User: A valine sits at the start of a helix in my target, with an aspartate just before it. The protein is immR, an HTH-type transcriptional regulator from Coriobacteriaceae, and the binder is a 94-residue minibinder.

Target: MNNQSLGTMIRALRTERGMTQLDLARQMGVTDKAVSNWERDLSIPDVSSLPRLAGLLGVSVEELLQAKGIAREGGRGRRPQGA

Starting binder: SESLTKILAKIVLAIVEAIEEYKENGSVPEKELYLKSEEIDESSKPEILSNLRYLFRNEPNVKITDEEEKKPGIIVIRVEFEGGVFKVYIPKKQ

Here is the predicted structure of the unmutated complex.
């Protein structure tokens, strides 16, 4: 396992399979902006969507969960800075 | 750790599959799933629960709760979904 983010993983697997962001979005039942946000690590897919996403991308749910940024450990929150 | 992530993946998959079964069938037998545990003990339960609650935080109809099982040596995780109940049983390492 490397430190690949979930978004980087999704983009790599999607493009390898010849899908556009819109193609993936249609199969996932979301907007292409939602897929774009996933790939830019601005949001994560709903956990209930992970089996479908894994199947479309040719990976396992375990592989998706190993990606950086999907699990709680390591924290994704940023500390507010003093104004 | 890798072993925690592996167990989490098995639990997540089981929960999502159970939810899909409830949606597809509309019937609600209590589902039980026994997962193999290679290096899981009682101290792992709080971390498992914390991660599951975080992963399912955007699923408003899913609640992950701690449930003490009367059978010795088994971790029980209770999942409520739209009025249904699904339980995951993980034998503890002795």
């Amino acid at each position: 396992m490397n430190n690949q983010s979930l978004g980087t993983m999704i983009r790599a697997l999607r493009t390898e399979r010849g899908m556009t962001q819109l193609d993936l979005a249609r199969q996932m039942g979301v907007t292409d902006k939602a897929v774009s946000n996933w790939e830019r690590d601005l949001s994560i897919p709903d956990v209930s969507s992970l089996p479908r996403l894994a199947g479309l991308l040719g990976v396992s749910v375990e592989e998706l969960l190993q990606a950086k940024g999907i699990a709680r450990e390591g924290g994704r929150g940023r500390r507010p800075q003093g104004a | 750790s890798e072993s925690l992530t592996k167990i989490l993946a098995k639990i997540v998959l089981a929960i999502v599959e159970a939810i899909e079964e409830y949606k597809e069938n509309g019937s609600v037998p209590e589902k039980e799933l026994y997962l193999k545990s290679e290096e899981i003990d009682e101290s792992s339960k709080p971390e498992i629960l914390s991660n599951l609650r975080y992963l399912f935080r955007n699923e408003p109809n899913v609640k992950i709760t701690d449930e003490e099982e009367k059978k010795p040596g088994i971790i029980v995780i209770r999942v409520e979904f739209e009025g249904g109940v699904f339980k995951v049983y993980i034998p503890k390492k002795q």

Model: All structures and binding effects here are computational predictions, with no experiments behind them. That valine, target Val47, meets binder Val12 on helix 1, Leu55 and Phe56 on helix 2, and Glu59 in the following loop. Each step modifies the current lead, initially this binder, and is discarded unless I say otherwise.

User: Does p.Leu8Ala reduce the binder's affinity for the target?

Model: Yes, predicted affinity decreases. Either side chain at this helix 1 position only grazes target Leu65, so the contacts don't explain the loss.

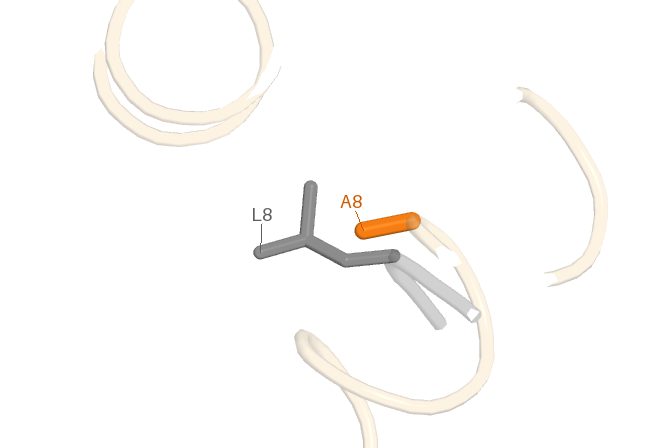
Binder p.Leu8Ala, with the old side chain gray and the new one orange; target residues, blue in other close-ups, are too distant to appear. In every panel, a dashed line is a polar contact in that particular model; only those that persist from model to model count as bonds in the text.

User: Is the variant with p.Ala9Leu and p.Glu59Tyr worse at binding than the current lead?

Model: Yes, it is predicted to be far worse, with no reliable binding arrangement. Binder Ala9, on helix 1, rests against target Glu62, and Glu59 hydrogen-bonds to target Ser48. Either larger replacement might crowd the interface.

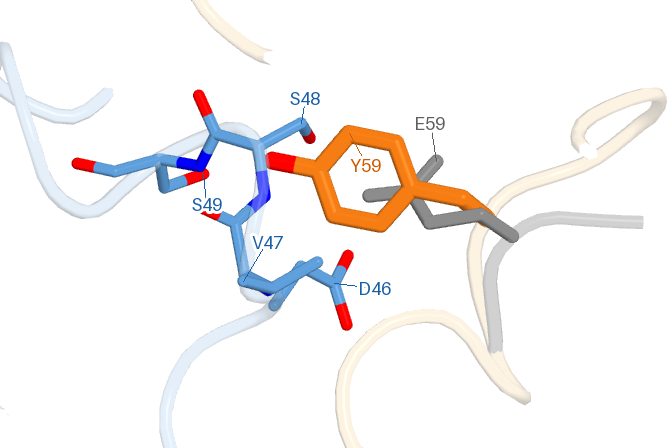
Binder p.Glu59Tyr beside target Asp46, Val47 and Ser48.

User: Could you tell me whether p.Leu8Glu with p.Val12Phe tends to improve or spoil binding?

Model: Neither, in the predictions. Binder Val12 touches target Val47 and Leu65, whereas Phe12 reaches Val47, Leu50, Pro51 and Val61. Glu8 stays marginal. The binder shifts and loses a hydrogen bond to target Ser48, perhaps offsetting the wider hydrophobic contact.

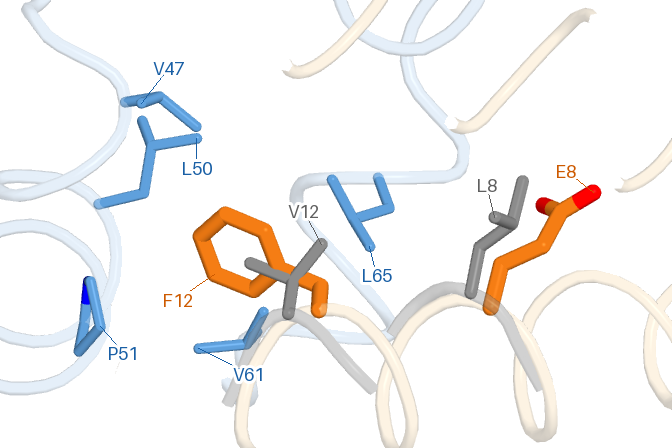
Binder p.Val12Phe and p.Leu8Glu with target Val47, Leu50, Pro51, Val61 and Leu65.

User: Statement: p.Leu55Tyr with p.Glu59Asp would impair recognition of the target. True?

Model: True, predicted recognition suffers. Binder Tyr55 keeps leucine's contacts with target Val47 and Ile70 but loses Leu65. The shorter Asp59 gives up glutamate's hydrogen bonds to target Ser48. Either loss could matter.

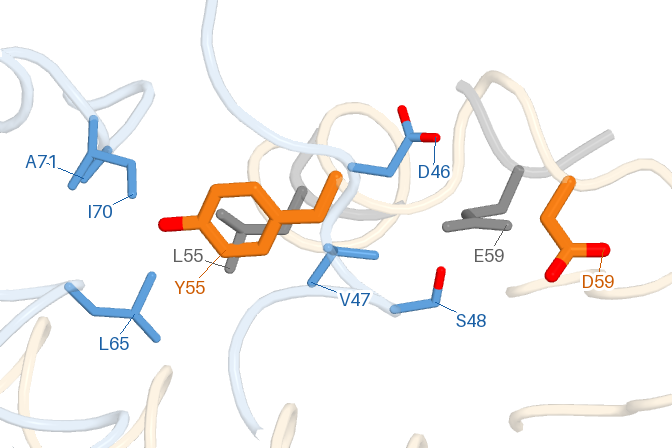
Binder p.Leu55Tyr and p.Glu59Asp near target Val47, Ser48, Leu65 and Ile70.

User: Do p.Lys6Glu and p.Asn51Leu reduce affinity?

Model: No, predicted affinity seems steady. Binder Glu6, on helix 1, still touches target Glu62 despite their matching charges. Leu51, on helix 2, is as peripheral as the asparagine, brushing target Ala71. The binder moves, trading some contacts for others.

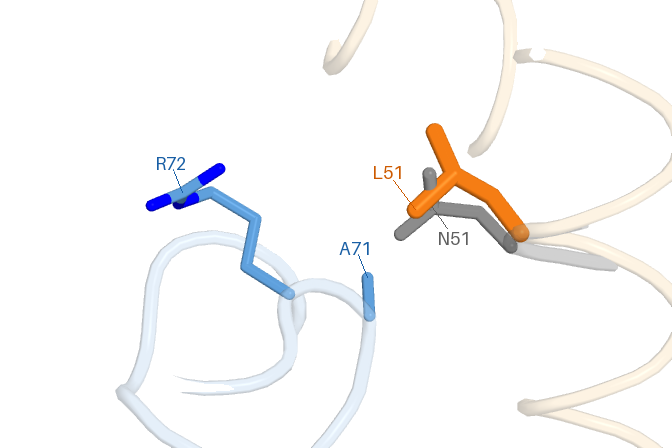
Binder p.Asn51Leu near target Ala71 and Arg72.

User: Is the variant with p.Leu8Phe and p.Leu55Met worse than the current lead?

Model: Yes, modelled binding is much worse, and the binder cannot be placed with confidence. Its Leu55 nestles among target Val47, Leu65 and Ile70, which flexible methionine may fit less well, but the two substitutions cannot be separated here.

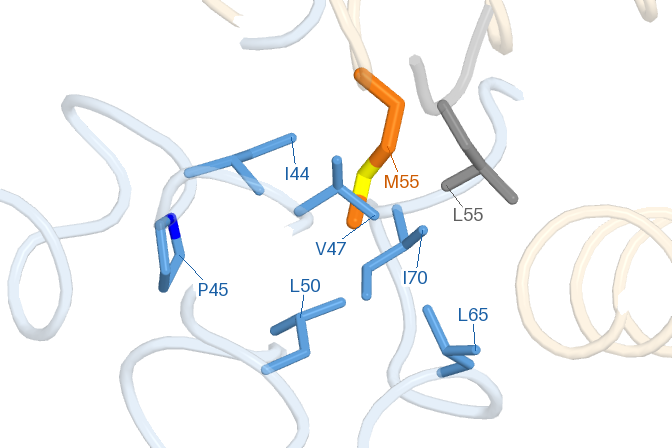
Binder p.Leu55Met among target Val47, Leu50, Leu65 and Ile70.

User: Does p.Glu47Trp tend to improve or spoil binding?

Model: It is predicted to do neither. On binder helix 2, tryptophan removes a like-charge pairing with target Glu73, touches Gly75 and hydrogen-bonds to the Arg72 backbone. However, the binder shifts and its Leu55 loses target Ile70, possibly cancelling those gains.

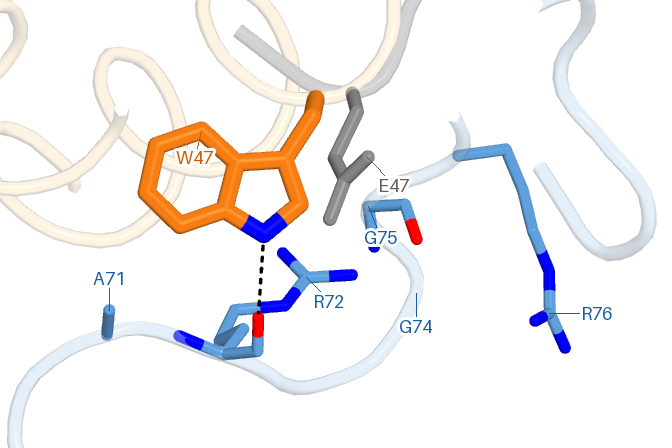
Binder p.Glu47Trp near target Arg72 and Gly75.

User: Statement: p.Glu59Gln would impair recognition. True?

Model: Not true; predicted recognition improves, and this becomes the current lead. Binder Glu59 hydrogen-bonds to target Ser48 but sits near negatively charged Asp46. Glutamine has the same reach without the charge and hydrogen-bonds to Asp46 instead. Relief of repulsion probably explains the gain.

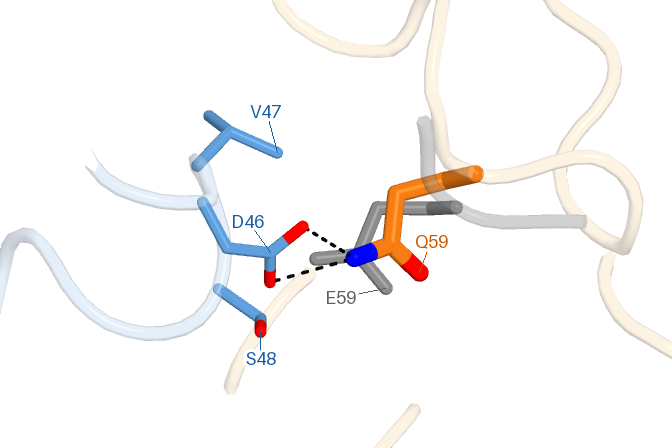
Binder p.Glu59Gln beside target Asp46, Val47 and Ser48.

User: Does p.Arg57Gly reduce affinity?

Model: Yes, computed affinity drops. Binder Arg57, in the loop, only brushes target Ile44; glycine makes no lasting contact, and the binder shifts. So light a contact hardly explains the result, though glycine might also loosen the loop.

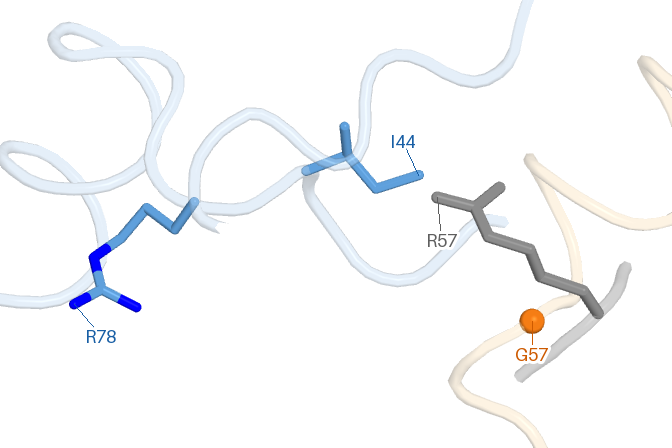
Binder p.Arg57Gly near target Ile44 and Arg78.

User: Is the variant with p.Ile15Ala and p.Asp66Pro worse than the current lead?

Model: No, their predicted binding is comparable. Binder positions 15, on helix 1, and 66, in a loop, make no persistent target contact before or after.

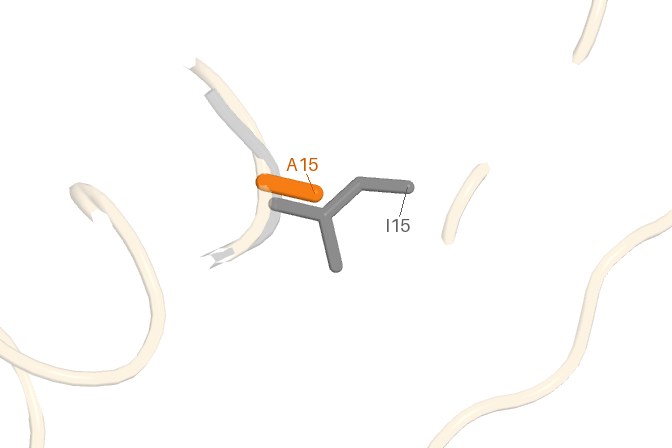
Binder p.Ile15Ala, with no target residue close enough to draw.

User: Could you tell me whether p.Phe56Ile with p.Gln59Arg improves or spoils binding?

Model: Neither, by prediction. Binder Ile56 preserves the hydrophobic contact with target Val47. Arg59 replaces glutamine's hydrogen bond to target Asp46 with a salt bridge and also bonds to Ser48, as the binder shifts. Water competes for exposed charges, which may limit the benefit.

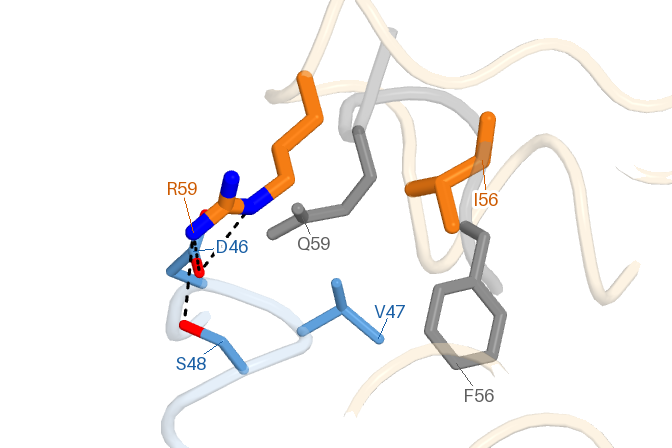
Binder p.Gln59Arg and p.Phe56Ile with target Asp46, Val47 and Ser48.

User: Statement: p.Ile19Phe with p.Ser44Asp would impair recognition. True?

Model: True, according to the predictions. Phe19 gives binder helix 1 a new contact with target Ser48, while position 44 on helix 2 stays out of contact. The contacts offer no clear cause.

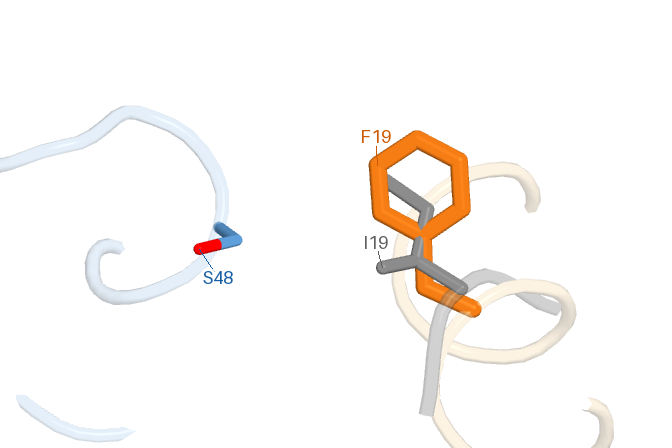
Binder p.Ile19Phe beside target Ser48.

User: Do p.Ala9Leu and p.Tyr54Phe reduce affinity?

Model: Yes, predicted affinity falls sharply, and no dependable complex emerges. Binder Ala9 lies against target Val61 and Glu62, and Tyr54, on helix 2, against Ala71 and Arg72. Both steps containing Leu9 go this way, suggesting limited room there, although neither isolates it.

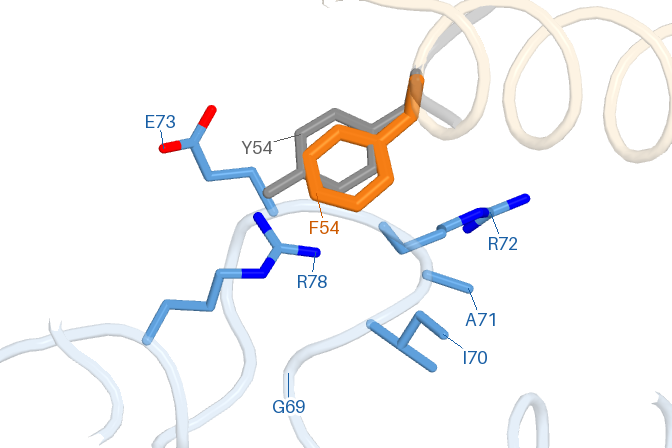
Binder p.Tyr54Phe beside target Ile70, Ala71, Arg72 and Glu73.

User: Is the p.Arg57Gln variant worse than the current lead?

Model: Yes, it is predicted to bind less well. Glutamine contacts target Ile44 more fully than arginine does, but the binder shifts and its Tyr54 loses target Arg72. Together with the glycine result, this suggests arginine's length or charge helps position the binder.

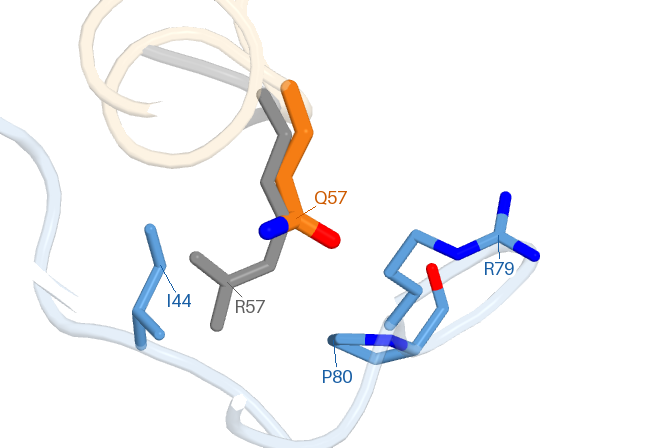
Binder p.Arg57Gln near target Ile44, Arg79 and Pro80.

User: Does p.Leu8Phe with p.Asn58Glu tend to improve or spoil binding?

Model: It improves predicted binding, and both substitutions join the current lead. Binder Phe8 presses against target Leu65 and Ala71, where leucine only skims Leu65. In the loop, Asn58 just brushes target Asp46, whereas the longer Glu58 meets Ser43 and Ile44 and hydrogen-bonds to the Ile44 backbone. The binder also resettles, and this step cannot divide the credit.

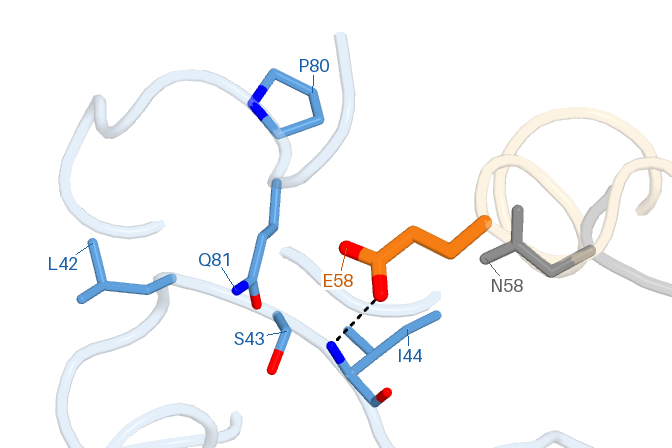
Binder p.Asn58Glu beside target Leu42, Ser43 and Ile44.

User: Statement: p.Glu58Asn would impair recognition. True?

Model: True, modelled recognition weakens. Asparagine loses the hold on target Ser43 and Ile44, and binder Gln59 stops resting against target Asp46. Since Phe8 remains, this reversal shows that Glu58 itself contributes, probably through its reach.

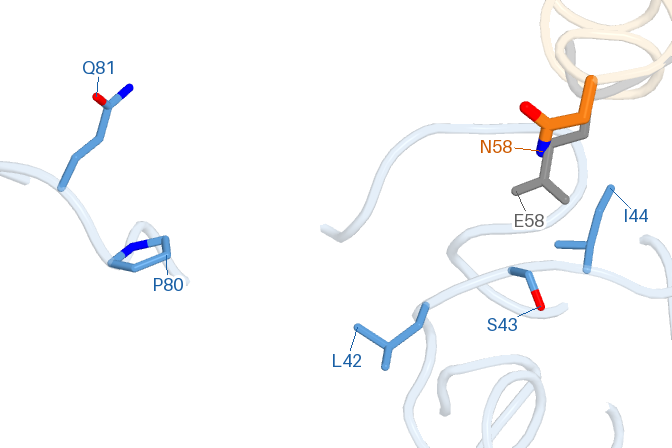
Binder p.Glu58Asn beside target Leu42, Ser43 and Ile44.

User: Does p.Arg57Gln reduce affinity in this background?

Model: Yes, predicted affinity decreases greatly. Binder Arg57 now lies against target Ile44 and hydrogen-bonds to the backbone of Gly69 and Ile70. Glutamine keeps none of this, and binder Tyr54 and Leu55 both lose target Ala71. Arginine's long side chain apparently ties the two target loops together.

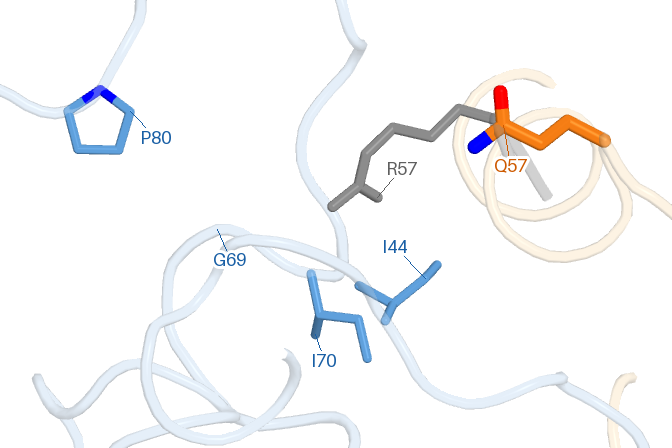
Binder p.Arg57Gln near target Ile44, Gly69 and Ile70.

User: Is the variant with p.Lys6Ser and p.Glu58Asn worse than the current lead?

Model: Yes, predicted binding is worse. Binder Ser6 swaps lysine's contact with target Glu62 for a hydrogen bond from its own backbone. Asn58 again lets go of target Ser43 and Ile44, and its neighbors lose contacts too. Asn58 is unfavorable alone, so serine's effect is uncertain.

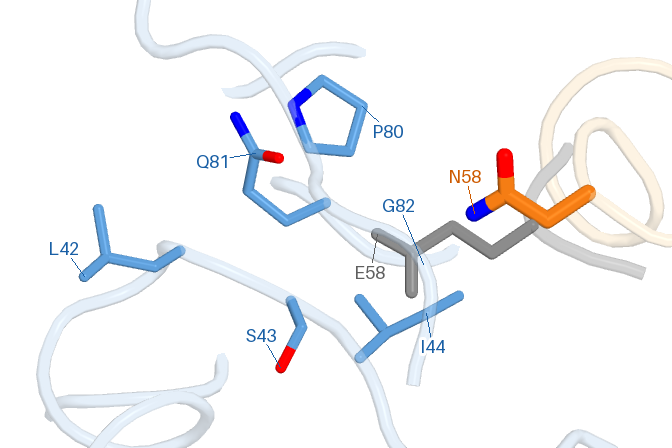
Binder p.Glu58Asn near target Ser43, Ile44 and Pro80.

User: Could you tell me whether p.Leu55Phe improves or spoils binding?

Model: It severely spoils predicted binding, leaving no trustworthy placement. Binder Leu55 fits among target Val47, Leu65, Ile70 and Ala71. Given the tyrosine and methionine variants, this pocket seems to need leucine's branched shape as well as its hydrophobicity.

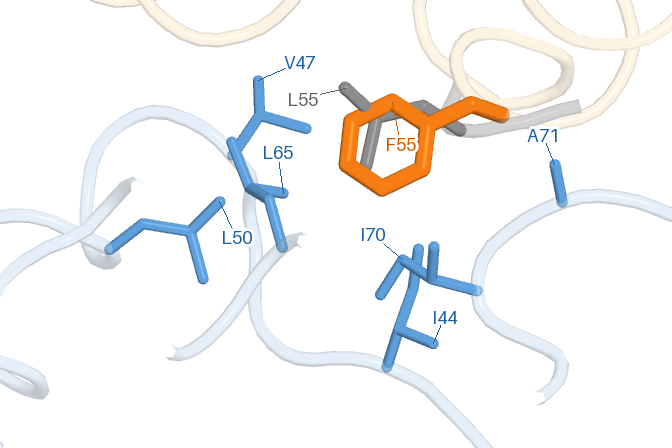
Binder p.Leu55Phe among target Val47, Leu65, Ile70 and Ala71.

User: Which design is best overall?

Model: The one carrying p.Leu8Phe, p.Asn58Glu and p.Glu59Gln. It is predicted to bind far better than the start, with a confidently modelled interface.

Its sequence: SESLTKIFAKIVLAIVEAIEEYKENGSVPEKELYLKSEEIDESSKPEILSNLRYLFREQPNVKITDEEEKKPGIIVIRVEFEGGVFKVYIPKKQ

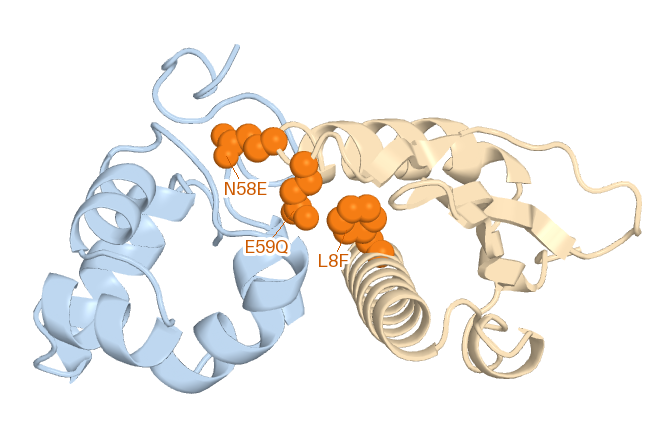
The final complex, with the target pale blue, the binder pale orange and the substituted side chains as orange spheres.

User: What does this target want from a binder?

Model: The predictions favor hydrophobic cover for target Val47, Val61, Leu65, Ile70 and Ala71. Binder Leu55 is central, surrounded by Phe8, Val12, Leu13, Val16, Tyr54 and Phe56, with Ala9 probably best kept small.

In the binder's loop, they favor long polar side chains: Arg57 for the backbone of target Gly69 and Ile70, Glu58 for the Ile44 backbone, and neutral Gln59 beside Asp46 and Val47.

They argue against replacing binder Leu55, especially with an aromatic ring, shortening positions 8, 57 or 58, or putting an acid at 59 next to target Asp46.